# Designing a minibinder against a Quinella YlxR family protein

The target was a YlxR family protein from an unclassified Quinella, or possibly one domain of it. Its site combined arginine-rich strands, neighbouring loops and a short hydrophobic stretch near the N-terminus. The binder was a helical protein of 94 residues. All structures and outcomes here were predicted, and none was measured.

Target sequence: MSKPINMRRCIVCRQVKHKSELLRVVKTADNFSLDLTGKQDGRGAYVCKSQDCVASLMKRRNLDKVFKTKLPDKLYDMIKEQVHM

Starting binder: HFYERLSSREKSIVDDLLNAVKNKGLSLEEAIDKLMDYYVNKEGDEDKAFDFFDYFFDSKGAVEFVAKKIGVSAKEFMKTLQKVYAEFLKKLNQ

Folding the sequences together gives this model.
């Protein structure tokens, strides 16, 4: 079983998963980015690397609720590209 | 300057923890445990409980800021945080 520190909850399906199964969006200072390395310092939000969770994310814009602001459409497009929808 | 750059949600999380330890005199472990119970069972805000853990696990600055304020090392803070997180995840699966 993976160490708890490597477990995060997907903001869409609300299931706890290992970070390797999740896409990370990071808030750094006043910017948001898709953190493909997992090494960027800042508040992270996590979404399953799955077409179902990403499709729901695109419709519901869950990241906007997590970060309490509207995130750029370009960022959502980048996330969609990661799961090849 | 660190605290001033936080979102209102992040400030609330930091303030809650500092208040529990410094003003209510709880140990770090007791403070986190009671806050998680409060967020989930009293406020009905499980998202805030996960925001708390995600914030401290993902932000070295947050750990350093709070650990300094309550008088523990960052290493001790992270050890306690990991312990309480493990217990928190177990309780959610029950």
């Amino acid at each position: 079983m993976s160490k708890p520190i490597n477990m995060r909850r997907c903001i869409v399906c609300r299931q706890v998963k290992h970070k390797s199964e999740l896409l990370r969006v990071v808030k750094t200072a006043d910017n948001f980015s898709l953190d493909l390395t997992g090494k960027q310092d800042g508040r992270g939000a996590y979404v399953c690397k799955s077409q179902d969770c990403v499709a729901s994310l695109m419709k519901r814009r869950n990241l906007d609720k997590v970060f309490k602001t509207k995130l750029p459409d370009k960022l959502y497009d980048m996330i969609k590209e990661q799961v090849h929808m | 300057h660190f605290y001033e750059r936080l979102s209102s949600r992040e400030k609330s999380i930091v303030d809650d923890l500092l208040n529990a330890v410094k003003n209510k005199g709880l140990s770090l472990e007791e403070a986190i445990d009671k806050l998680m119970d409060y967020y989930v069972n009293k406020e009905g805000d499980e998202d805030k409980a996960f925001d708390f853990f995600d914030y401290f696990f993902d932000s070295k600055g947050a750990v350093e800021f709070v650990a300094k304020k309550i008088g523990v090392s960052a290493k001790e803070f992270m050890k306690t945080l990991q312990k309480v997180y493990a217990e928190f995840l177990k309780k959610l699966n029950q």

Initially, the binder's helix 3 set Glu46, Asp47, Asp51, Asp54 and Asp58 against the target's Arg8, Arg9, Arg14, Arg24 and Arg43. Helix 5 covered target Pro4, Ile5 and Val16. Each variant was built on, and compared with, the best design so far, called the incumbent.

## The edges of the site

M78I left the ranking about level. The binder's Met78, in helix 5, had only grazed target Ile5, and isoleucine made no lasting contact, so little seemed at stake.

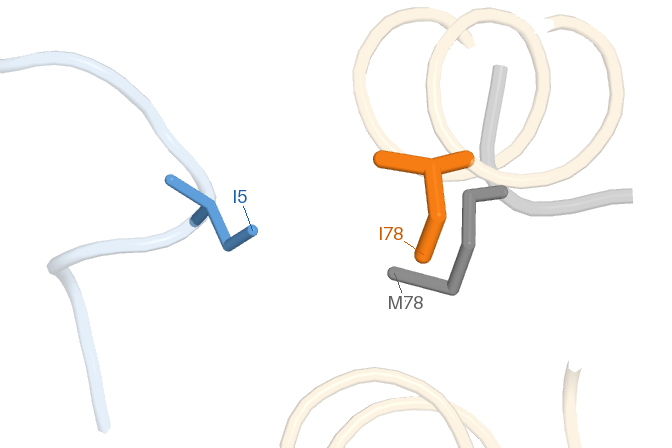
M78I near target Ile5, with the old side chain gray, the new one orange and target residues blue. Throughout, dashed lines are the polar contacts of just the one model drawn; the text follows the consensus of the predictions, so the two can differ.

E46D also ranked alongside the incumbent and was not kept. The shorter acid retained the salt bridge to target Arg9 and added one to Arg14, while binder Lys60 settled against target Asp41. These additions brought no evident benefit.

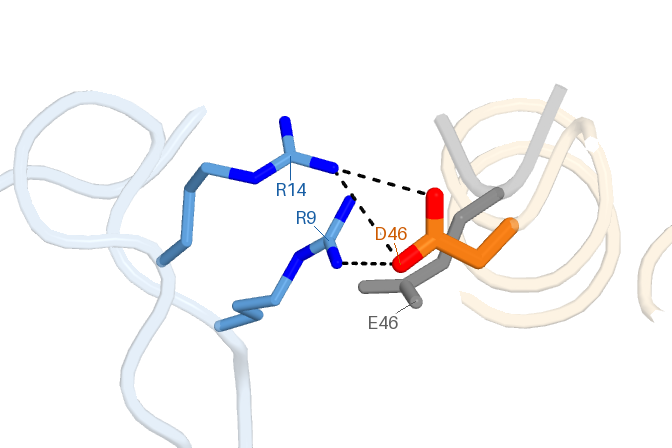
E46D with target Arg9 and Arg14.

R9Y ranked far higher and became the incumbent. The binder's Arg9, in helix 1, had no stable partner, whereas tyrosine lay against target Arg43 and Lys68. An aromatic ring suits such long, cationic side chains, and removing a positive charge near them may also have helped.

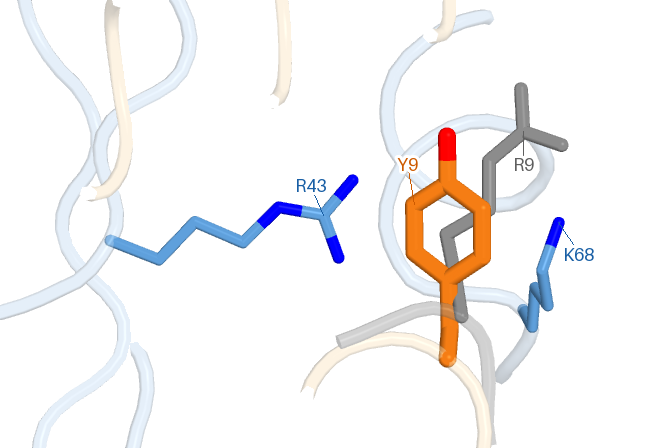
R9Y with target Arg43 and Lys68.

## Helix 3 and the arginines

D54V/D58L/L89Y was far less likely to bind, by the model, and could not be placed reliably on the target. Binder Asp54 had paired with target Arg8. Asp58 had bridged Arg8 and Arg24 and hydrogen-bonded to Tyr46 and, through its backbone, Gly42. Losing both acids was a plausible cause, but binder Leu89, which had touched target Met7 and Val16, changed too.

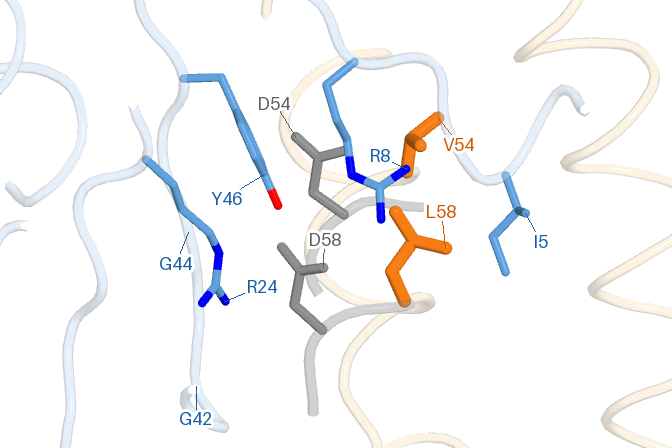
D58L and D54V laid onto the earlier pose, with target Arg8, Arg24, Gly42 and Tyr46.

D51Y ranked lower. Tyrosine rested against target Arg43 but gave up the aspartate's salt bridge to it, and binder Tyr9 lost its own contact with that arginine. The rings may have competed. A hydrogen bond gained from binder Asp58 to the target's Gly44 backbone did not compensate.

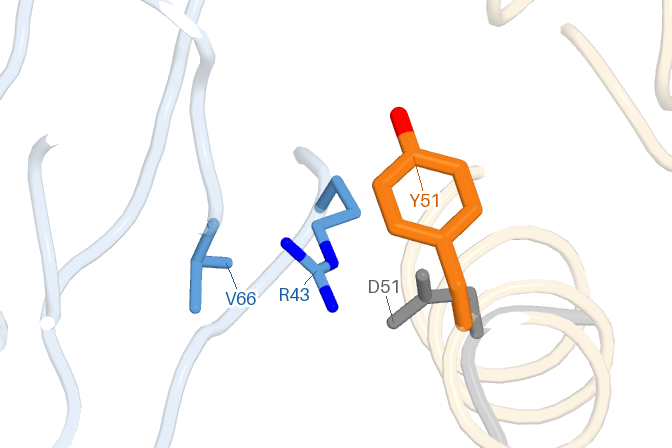
D51Y with target Arg43 and Val66.

D58N/M78L/Q82W ranked about the same, in a different pose, and the incumbent stayed. Binder Asn58 lost the aspartate's polar network and merely brushed target Ile5. Leu78 had no steady partner, and Trp82 met target Pro4 where glutamine had met Ile5. Asp58 thus appeared tied to the original pose rather than essential to a comparable rank.

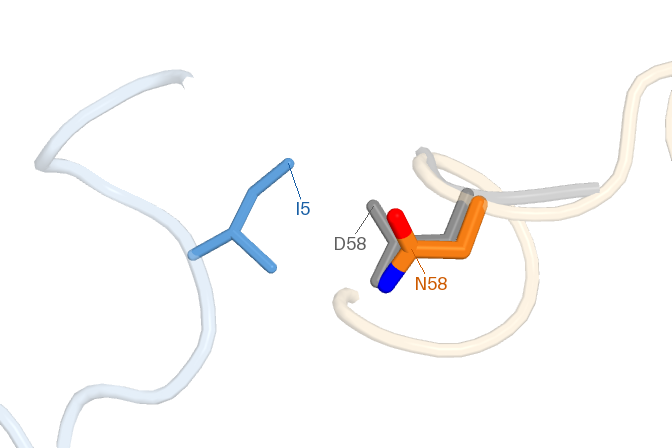
D58N near target Ile5, with the old binder laid onto the new pose.

## Aromatic and charged contacts on helices 3 and 5

With Y85I, the design ranked far lower. Binder Tyr85 had covered target Pro4 and hydrogen-bonded to the Met7 backbone; isoleucine kept only the Pro4 contact. The pose shifted, separating binder Ala86 from Pro4 and Leu89 from target Val16. The tyrosine's reach and hydroxyl probably held helix 5 in register.

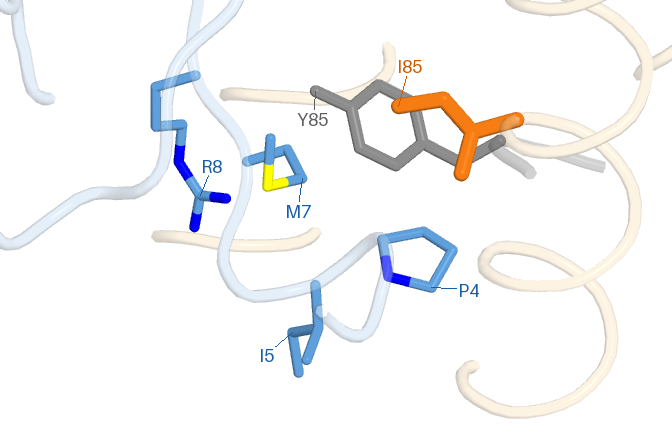
Y85I with target Pro4, Ile5, Met7 and Arg8.

E10N/F50V/L89D fell far below the incumbent. Binder Val50 touched target Arg8 instead of the phenylalanine's Arg9 and Val16, and Asp89 lost the leucine's hydrophobic contacts. In the shifted pose, binder Asn10 and Ser7 hydrogen-bonded to target Asp41, but the Asp47 bridge to target Arg14, the Asp51 bridge to Arg43 and the Phe57 contact with Arg8 disappeared. Uncovering Val16 may have contributed, though no change was isolated.

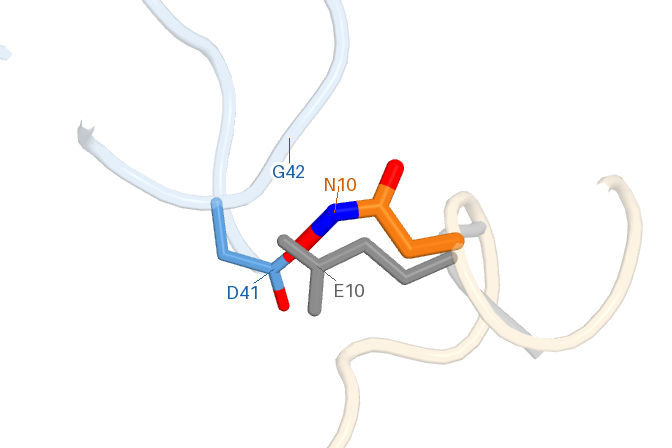
E10N with target Asp41 and Gly42, the old binder laid onto the new pose.

F50P made binding far less likely, by the model. Proline still touched target Arg9 but no longer Val16, and binder Glu46 lost its bridge to Arg9. The missing ring probably mattered, and proline may also have strained helix 3.

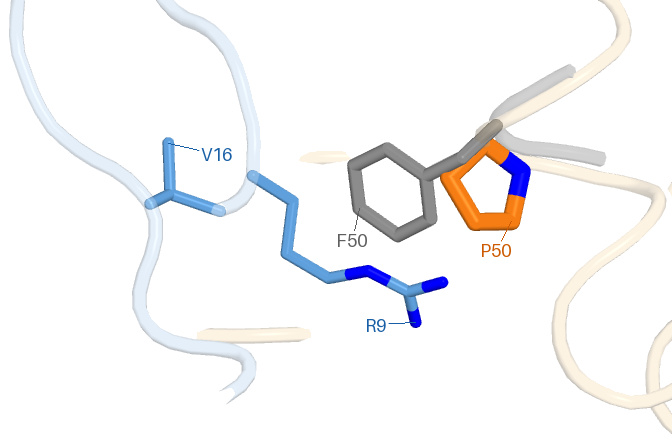
F50P with target Arg9 and Val16.

E46K ranked lower. In the incumbent, binder Glu46 paired with target Arg9 and Arg14; lysine only skimmed Arg9. Since aspartate had been tolerated, charge appeared to matter more than length here.

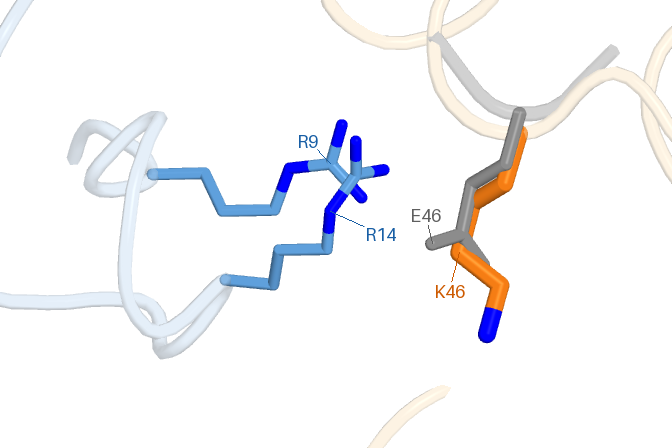
E46K with target Arg9 and Arg14.

## Helix 1 and the loop around target Asp41

I13L ranked higher and was carried forward. Neither side chain at this helix 1 position held a contact with the target, so the contacts did not explain the gain. Leucine's greater helix propensity was one possibility.

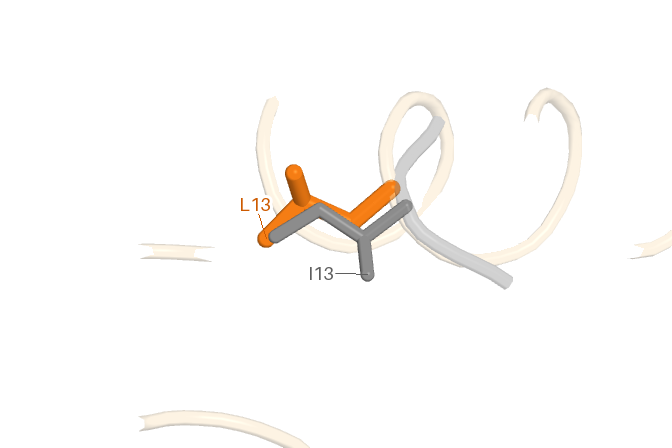
I13L, with no target residue close enough to be drawn.

R5S/E10D/G61K was more likely to bind, by the model, and became the incumbent. Binder position 5 remained out of contact, while position 10 traded a salt bridge with target Lys27 for one with Arg43. Where glycine had scarcely reached target Asp41, Lys61 lay against it and made a backbone hydrogen bond. Binder Ser59 also engaged Asp41 and Gly42, and Asp58 nestled against Arg24, although Lys60 lost its packing with Asp41. A closer fit to this loop may have helped, but the credit could not be divided.

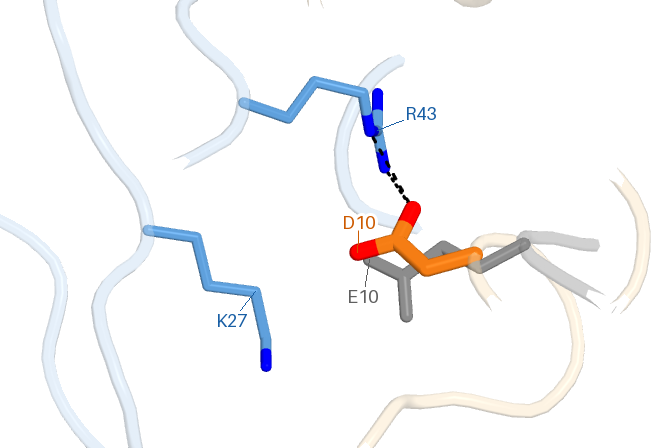
E10D with target Lys27 and Arg43.

## Across the binding face

E46P/F50L/Y85E ranked far lower. Binder Pro46 lost the bridge to target Arg9, Leu50 no longer reached Val16, and Glu85 exchanged the tyrosine's contacts for a bridge to target Lys3. Binder Asp58 gained contacts with target Gly44 and Tyr46, but Asp51 let go of Arg43, and Asp54 and Phe57 of Arg8. All three positions had proved sensitive alone, so any could have contributed.

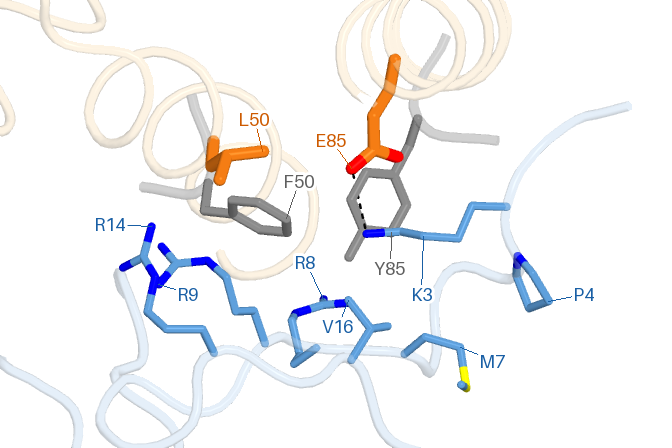
Y85E and F50L with target Lys3, Pro4, Met7, Arg9 and Val16.

For D47E/K61V/Q82K, the rank dropped sharply and the pose changed. Binder Glu47 left the aspartate's partners, target Arg9 and Arg14, for Arg24, Gly44 and Tyr46, the patch Asp58 had occupied. Binder Val61 lost target Asp41, and Lys82 lost Ile5. One well-connected acid apparently could not make up for the rearrangement.

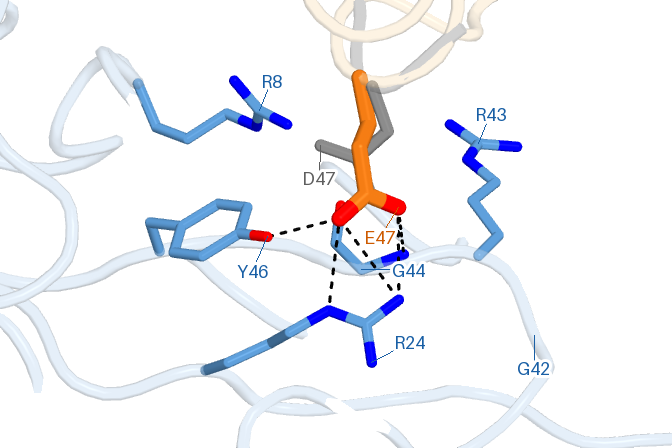
D47E with target Arg24, Gly44 and Tyr46, the old binder laid onto the new pose.

S5R/A67S/A86E made no appreciable difference to the rank and was set aside. Binder positions 5 and 67 stayed clear of the target, and Glu86 touched target Pro4 as alanine had. Restoring Arg5 without evident cost hinted that serine had mattered little in the earlier gain.

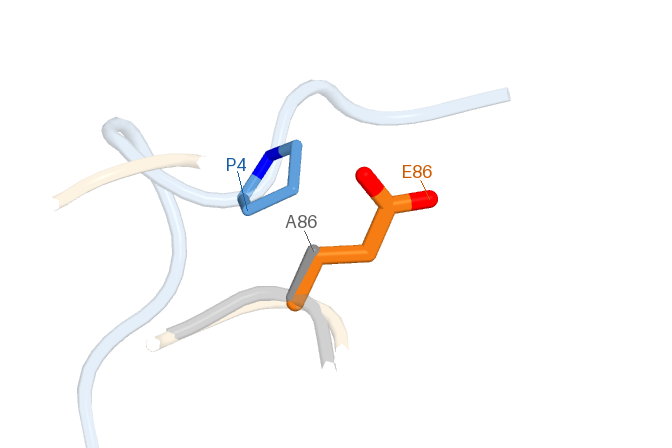
A86E with target Pro4.

F57M/D58N/L89R was less likely to bind, by the model, and took a different pose. Binder Phe57 had lain against target Ile5 and Arg8, whereas methionine only grazed Lys3 and Ile5. Asn58 again lost the polar network, while Arg89 still touched target Val16. Because D58N had appeared in a level-ranking variant, it could not simply be blamed.

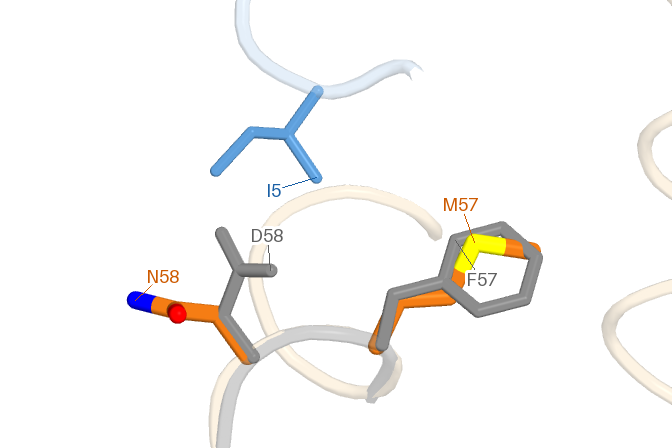
D58N and F57M near target Ile5, with the old binder laid onto the new pose.

A86K ranked on a par with the incumbent, which stayed. Lysine touched target Pro4 as alanine and glutamate had, suggesting that this contact was indifferent to charge.

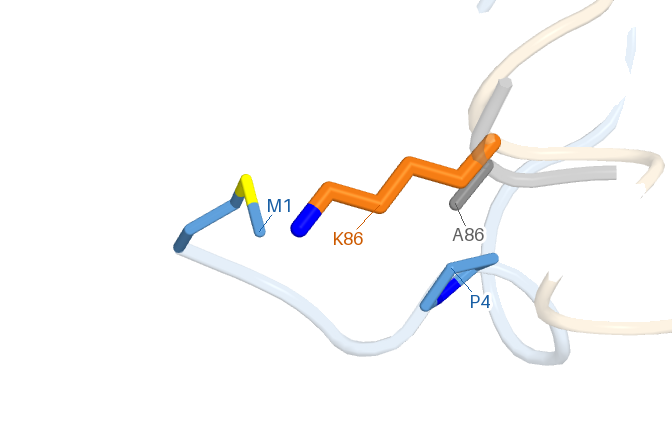
A86K with target Met1 and Pro4.

## What the target wants

The best design carried R5S/R9Y/E10D/I13L/G61K. It ranked far higher than the start, with a confidently predicted interface.

Final binder: HFYESLSSYDKSLVDDLLNAVKNKGLSLEEAIDKLMDYYVNKEGDEDKAFDFFDYFFDSKKAVEFVAKKIGVSAKEFMKTLQKVYAEFLKKLNQ

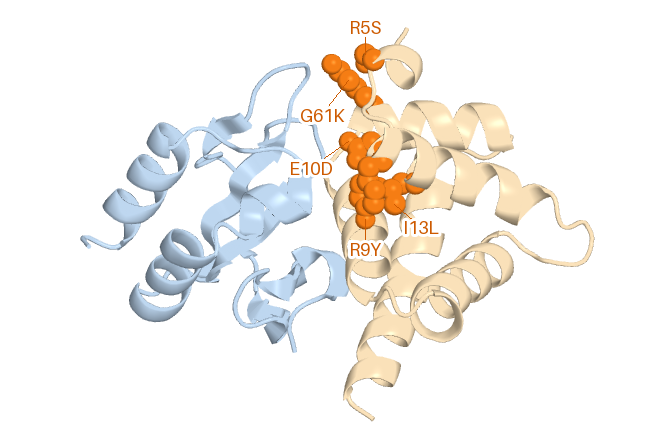
The final complex, with the target pale blue, the binder pale orange and side chains that differ from the start as orange spheres.

The predictions favored an acidic helix 3 facing the target's arginines: binder Glu46 or Asp46 at Arg9, Asp47 at Arg9 and Arg14, Asp51 at Arg43, Asp54 at Arg8, and Asp58 at Arg8 and Arg24. Single changes supported the acids at 46 and 51. The others were altered only in combinations, and every Asp58 replacement accompanied a changed or uncertain pose.

They also favored aromatic side chains on the binder: Tyr9 against target Arg43 and Lys68, Phe50 across Arg9 and Val16, and Tyr85 over Pro4 with a hydrogen bond to the Met7 backbone. Binder Leu13 helped without touching the target, while Asp10, Phe57, Lys61 and Leu89 had support only from combined changes. Positions 78 and 86 tolerated the substitutions tried. By the model, the things to avoid were positive charge at binder positions 9 and 46, tyrosine in place of Asp51, and smaller, non-aromatic replacements for Phe50 or Tyr85.